# Minibinder variants against Pseudomonas aeruginosa TonB

Target, TonB from Pseudomonas aeruginosa: HLANQQINPRIRHSTDAEPPAVQAPPPRFALQLLQAGSCTLLVELPTGEPFASRDPGYLLLRDLLRAAGLPDSPRLIGEPVRWPLLARGNLDQGPQAALEFVQSFVAARMEESERSRCLWLVGLPAIRFAGEGDEGSLFRELQVDGLGATWAVPGLEALMEEPALKGELWRAMRRVRQRWSSEIQ

Starting minibinder: MTPEELRRAFLREYAREHGELPPPPSPAAPSVELAAAYDRWLAARGLPLDDDFEAFVEAFRSVYRELRR

Nothing here was measured; every structure and outcome is a computed prediction.

Variant 1. Histidine in place of Asp39 seemed, by prediction, to diminish affinity. In the binder's second helix, Asp39 had formed a salt bridge with the target's Arg174 and a hydrogen bond with its Trp170. Histidine only lay against those residues, and the binder's Asp50 lost its backbone hydrogen bond to Arg174. Removing a negative charge beside the arginine was the likely cost. The starting design remained the baseline.

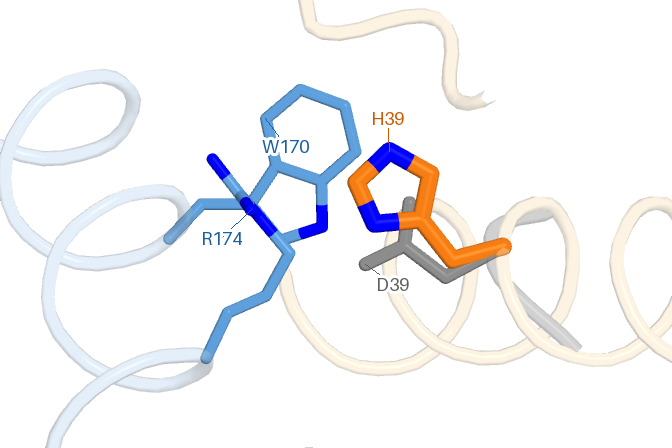
Histidine in place of Asp39 near the target's Trp170 and Arg174, with the old side chain gray, the new one orange and target residues blue. Dashes in these pictures mark polar contacts in a single prediction; the text follows the consensus of the predictions, so the two can differ.

Variant 2. With asparagine in place of Ala35, lysine in place of Asp50 and glutamine in place of Phe53, the predicted result was a large loss of binding. The binder could no longer be placed reliably. Ala35 had rested against the target's Trp170, Asp50 had bonded to its Arg174 through the backbone, and Phe53 had covered its Lys166, Gly167 and Trp170. No single mutation could be blamed, and none was kept.

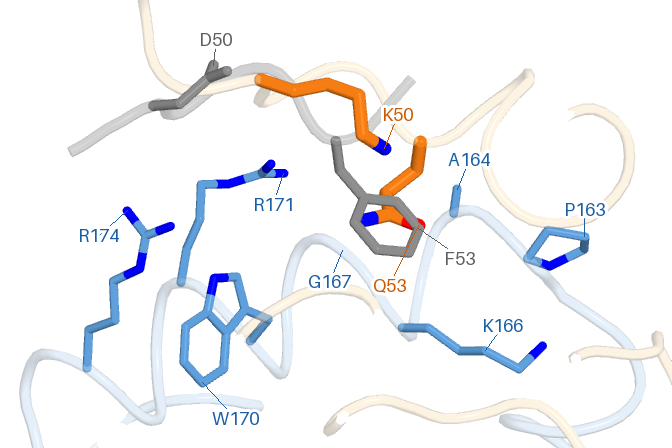
Glutamine in place of Phe53 and lysine in place of Asp50, with target residues including Lys166, Trp170 and Arg174.

Variant 3. When histidine was put in place of Ser26, predicted binding stayed put. This loop serine had made a hydrogen bond to the target's Lys166, whereas histidine leaned on the target's Pro56 and Met160. Either the new contacts offset the lost bond or neither mattered much. The baseline was unchanged.

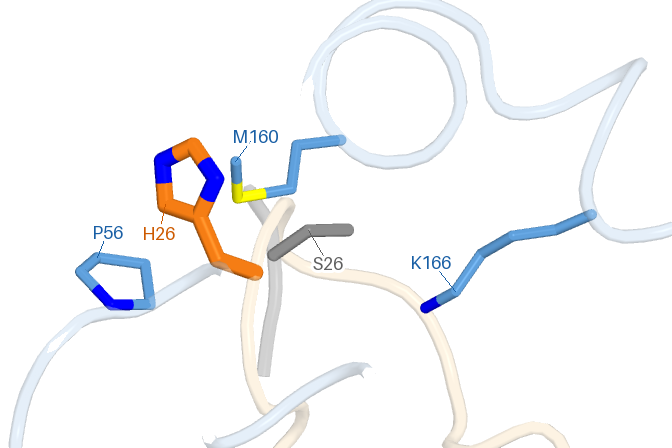
Histidine in place of Ser26, with the target's Pro56, Met160 and Lys166.

Variant 4. The variant with histidine in place of Phe53 was predicted to bind far less tightly than the baseline. From the binder's third helix, the phenyl ring had lain across the target's Lys166, Gly167 and Trp170, where glycine's lack of a side chain leaves room for a flat, nonpolar group. Histidine gave no dependable binding position, probably because its ring is smaller and more polar. Phe53 stayed.

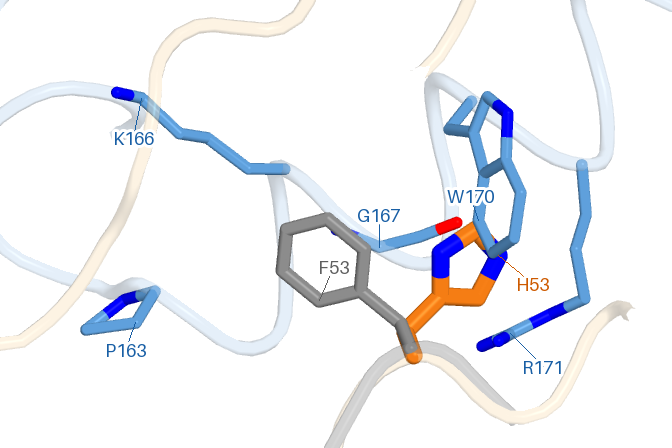
Histidine in place of Phe53, laid onto the earlier pose, near the target's Lys166, Gly167 and Trp170.

Variant 5. Once arginine stood in place of Phe53, the binder was expected to grip the target far more loosely than the baseline did. Again its position was uncertain. Arginine removed the nonpolar ring and brought positive charge toward the target's Lys166 and Arg171. Together with variant 4, this suggested that the patch needed a hydrophobic partner. The mutation was dropped.

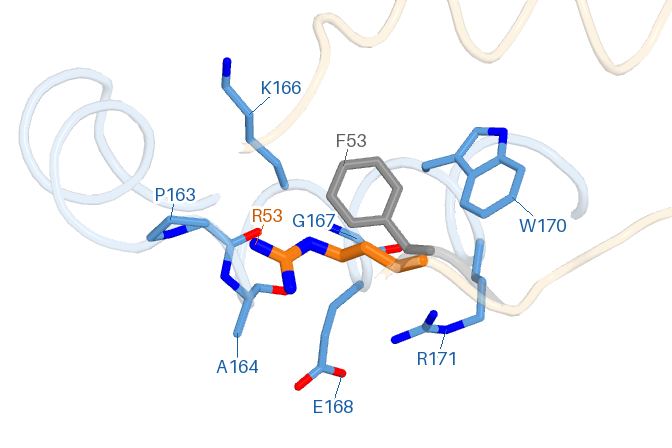
Arginine in place of Phe53, laid onto the earlier pose, with target residues including Lys166, Trp170 and Arg171.

Variant 6. Alanine in place of Ser26, serine in place of Val32 and glycine in place of Glu33 together seemed to diminish predicted affinity sharply. No trustworthy complex emerged. Val32, early in the binder's second helix, had nestled against the target's Leu64, Ala67 and Lys166, a largely nonpolar setting ill suited to serine. Ser26's hydrogen bond and Glu33's salt bridge with the target's Arg66 were removed too, so the cause was not isolated. The baseline stood.

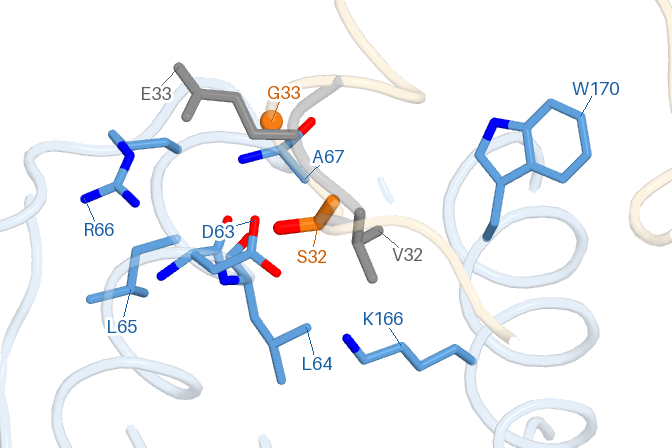
Serine in place of Val32 and glycine in place of Glu33, laid onto the earlier pose, near the target's Asp63, Leu64, Arg66 and Ala67.

Variant 7. With isoleucine in place of Asp52, the computed result was a large loss of binding. This loop aspartate had only grazed the target's Trp170, yet the variant had no reliable placement. The contacts did not explain this. Aspartate just before a helix often caps it, so isoleucine may have unsettled the helix carrying Phe53. Asp52 was retained.

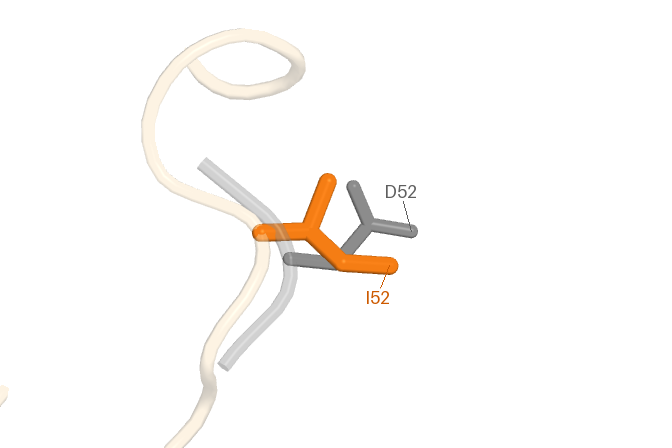
Isoleucine in place of the binder's Asp52.

Variant 8. When serine was put in place of Asp39, tyrosine in place of Leu49 and histidine in place of Phe53, predicted binding went down steeply. The complex could not be modelled with confidence. Asp39 and Leu49 had both engaged the target's Arg174, but histidine at position 53 had been as damaging alone, so little could be learned about the other mutations. All were discarded.

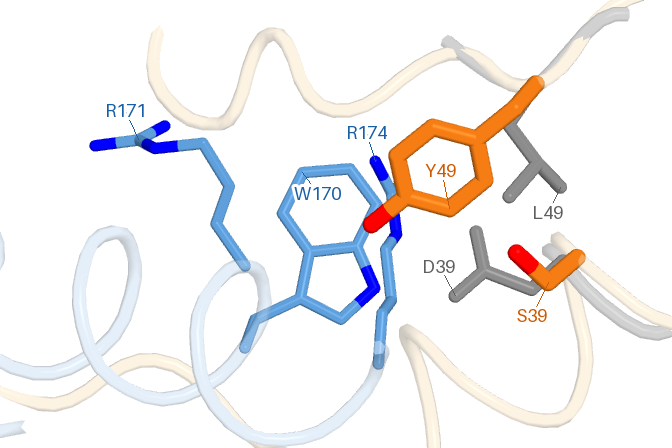
Tyrosine in place of Leu49 and serine in place of Asp39, laid onto the earlier pose, with the target's Trp170, Arg171 and Arg174.

Variant 9. The variant with aspartate in place of Ala29, glycine in place of Pro30 and glycine in place of Glu33 was predicted to bind more tightly than the baseline. Ala29 and Pro30, in the loop before the second helix, had only brushed the target. Asp29 now formed a salt bridge with the target's Lys166, and the binder's Pro27 gained a backbone hydrogen bond to that lysine. Gly33 gave up the salt bridge with the target's Arg66 but kept the backbone bond to its Asp63, without holding a like charge beside it. Better charge matching and a more pliable loop may both have helped, though the shares could not be separated. This became the baseline.

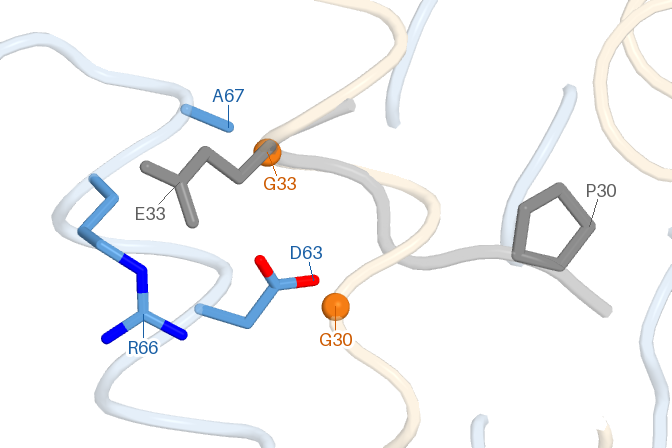
Glycine in place of both Glu33 and Pro30, with the target's Asp63, Arg66 and Ala67.

Variant 10. Once methionine stood in place of Ala35, the binder was expected to grip about as tightly as the baseline did. Like alanine, methionine rested on the target's Trp170, although hydrogen bonds to that tryptophan from the backbone at position 35 and from Asp39 disappeared. A longer nonpolar side chain apparently fitted without net benefit, and it was not adopted.

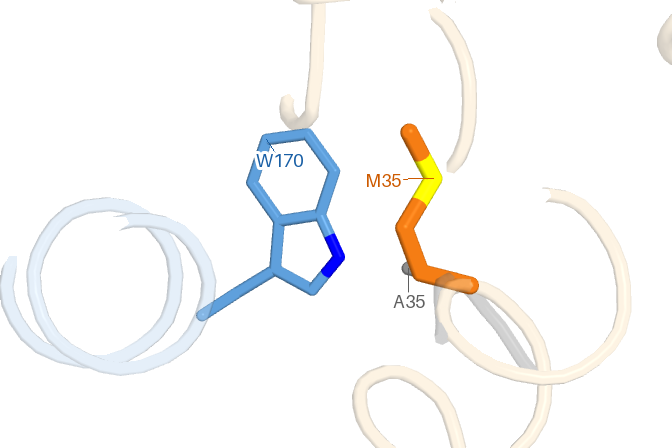
Methionine in place of Ala35 beside the target's Trp170.

Variant 11. Aspartate in place of Pro25 seemed to enhance predicted affinity. Neither residue made lasting contact with the target from this loop position, and the binder's Asp51 lost a backbone hydrogen bond to the target's Arg171. The contacts therefore offered no explanation, though added flexibility or negative charge might have contributed. The variant became the baseline.

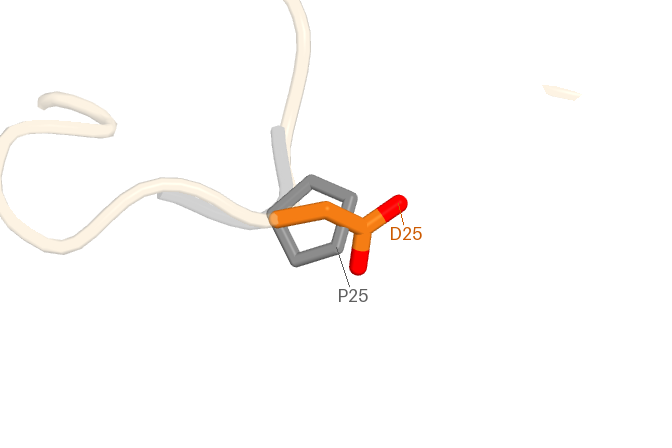
Aspartate in place of the binder's Pro25.

Variant 12. With alanine in place of Ser26, the predicted result was essentially no change in binding. Serine by then only skimmed the target's Lys166, and alanine skimmed its Arg66. The loop rearranged: Pro27 left the target's Met160 and Lys166 for Asp63, while Gly30 and Ser31 gained hydrogen bonds to Lys166 and Asp63, respectively. It appeared to have more than one comparable fit, and Ser26 was kept.

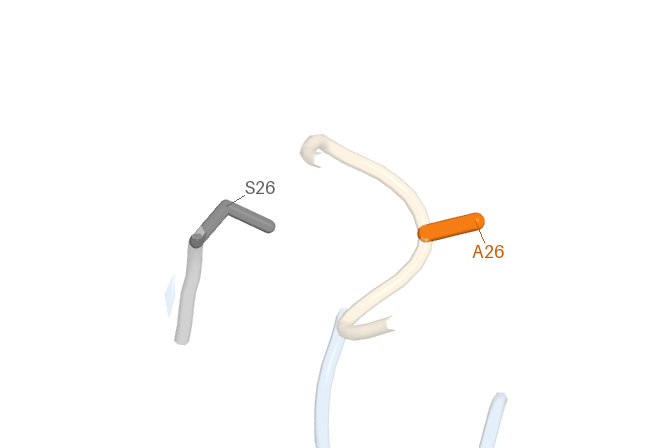
Alanine in place of Ser26, with the old binder laid onto the new pose.

Variant 13. When arginine was put in place of Pro3, predicted binding stayed about level. This position in the binder's first helix made no persistent target contact with either residue. Asp51 regained its backbone hydrogen bond to the target's Arg171, with no evident benefit. The baseline did not change.

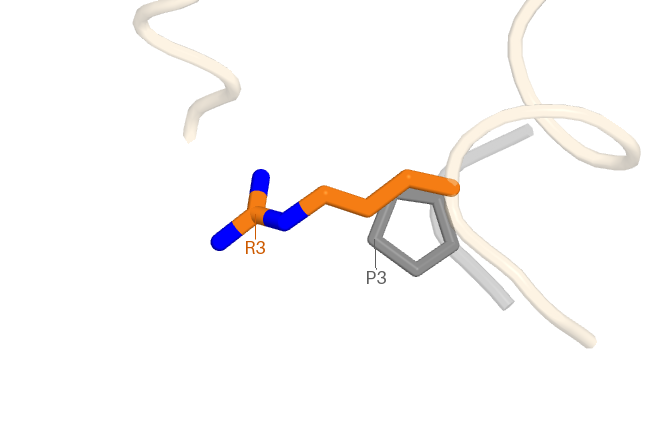
Arginine in place of the binder's Pro3.

Variant 14. The variant with asparagine in place of Pro23 was predicted to bind more tightly than the baseline. This loop position had no stable contact with the target before or after, and Asp39 lost its hydrogen bond to the target's Trp170, so the contacts did not account for the gain. Replacing another proline may have let the loop settle more easily. This became the baseline.

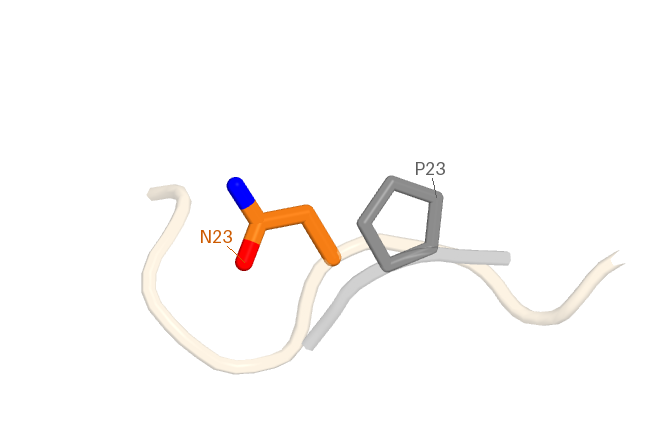
Asparagine in place of the binder's Pro23.

Variant 15. Once tryptophan stood in place of Ala36, the binder was expected to grip more loosely than the baseline did. Alanine, in the second helix, had sat against the target's Ala67. Tryptophan kept that contact and reached the target's Arg177, but its bulk probably crowded a closely fitting spot. Ala36 stayed.

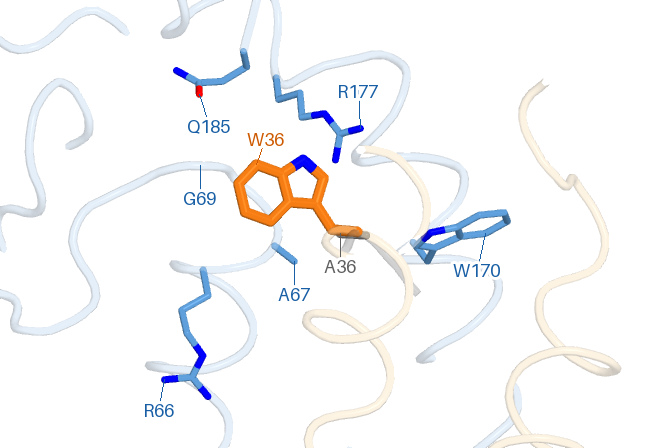
Tryptophan in place of Ala36, with target residues including Ala67, Trp170 and Arg177.

Variant 16. Threonine in place of Ser31, glutamine in place of Leu49 and tyrosine in place of Asp51 together seemed to diminish predicted affinity. Position 31 remained marginal, while the loop around the target's Arg174 changed. Gln49 made a hydrogen bond where leucine had packed, Tyr51 lay against the arginine instead of forming a salt bridge, and Asp50 lost its backbone bond to it. As in variant 1, losing an acidic partner for Arg174 was a plausible cause, though it was not isolated here. None was kept.

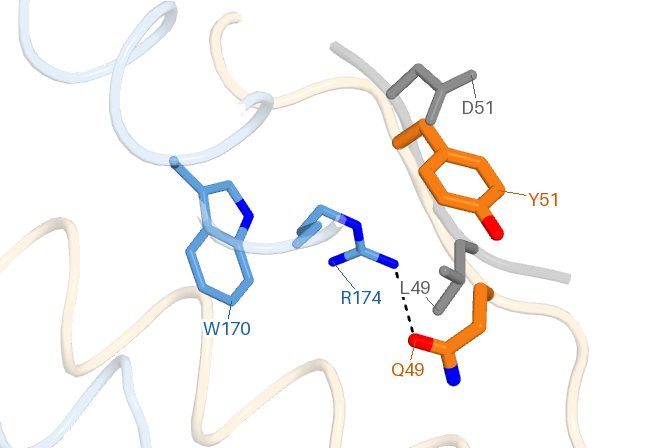
Tyrosine in place of Asp51 and glutamine in place of Leu49, with the target's Trp170 and Arg174.

The best design was variant 14, which carried Asn23, Asp25, Asp29, Gly30 and Gly33. It had a confidently modelled interface and was predicted to bind far better than the start.

Final minibinder: MTPEELRRAFLREYAREHGELPNPDSPADGSVGLAAAYDRWLAARGLPLDDDFEAFVEAFRSVYRELRR

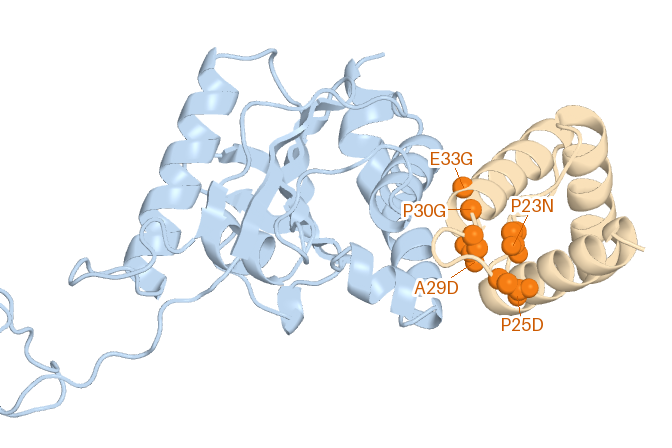
The final complex, with the target pale blue, the binder pale orange and side chains that differ from the start as orange spheres.

The predictions favored a binder with a hydrophobic core to its interface and acidic side chains facing the target's basic ones. Phe53 covered the target's Lys166, Gly167 and Trp170, with Val32 against its Leu64, Lys166 and Trp170. Position 36 was better small opposite the target's Ala67, whereas position 35 accepted alanine or methionine against Trp170. Asp39 and Asp51 paired with the target's Arg174, supported by Leu49 and the Asp50 backbone, and Asp29 paired with its Lys166. Gly33 met the target's Asp63 through the backbone alone, while Pro27 and Ala28 lay against the target's Met160 and its Pro56, Leu59 and Leu60, respectively.

The predictions also favored Asn23 and Asp25 over proline, for reasons the contacts left open, and were indifferent to the mutations tried alone at positions 3 and 26. They argued against polar or charged residues at 53, isoleucine at 52, bulk at 36 and removing the acidic partners of the target's Arg174.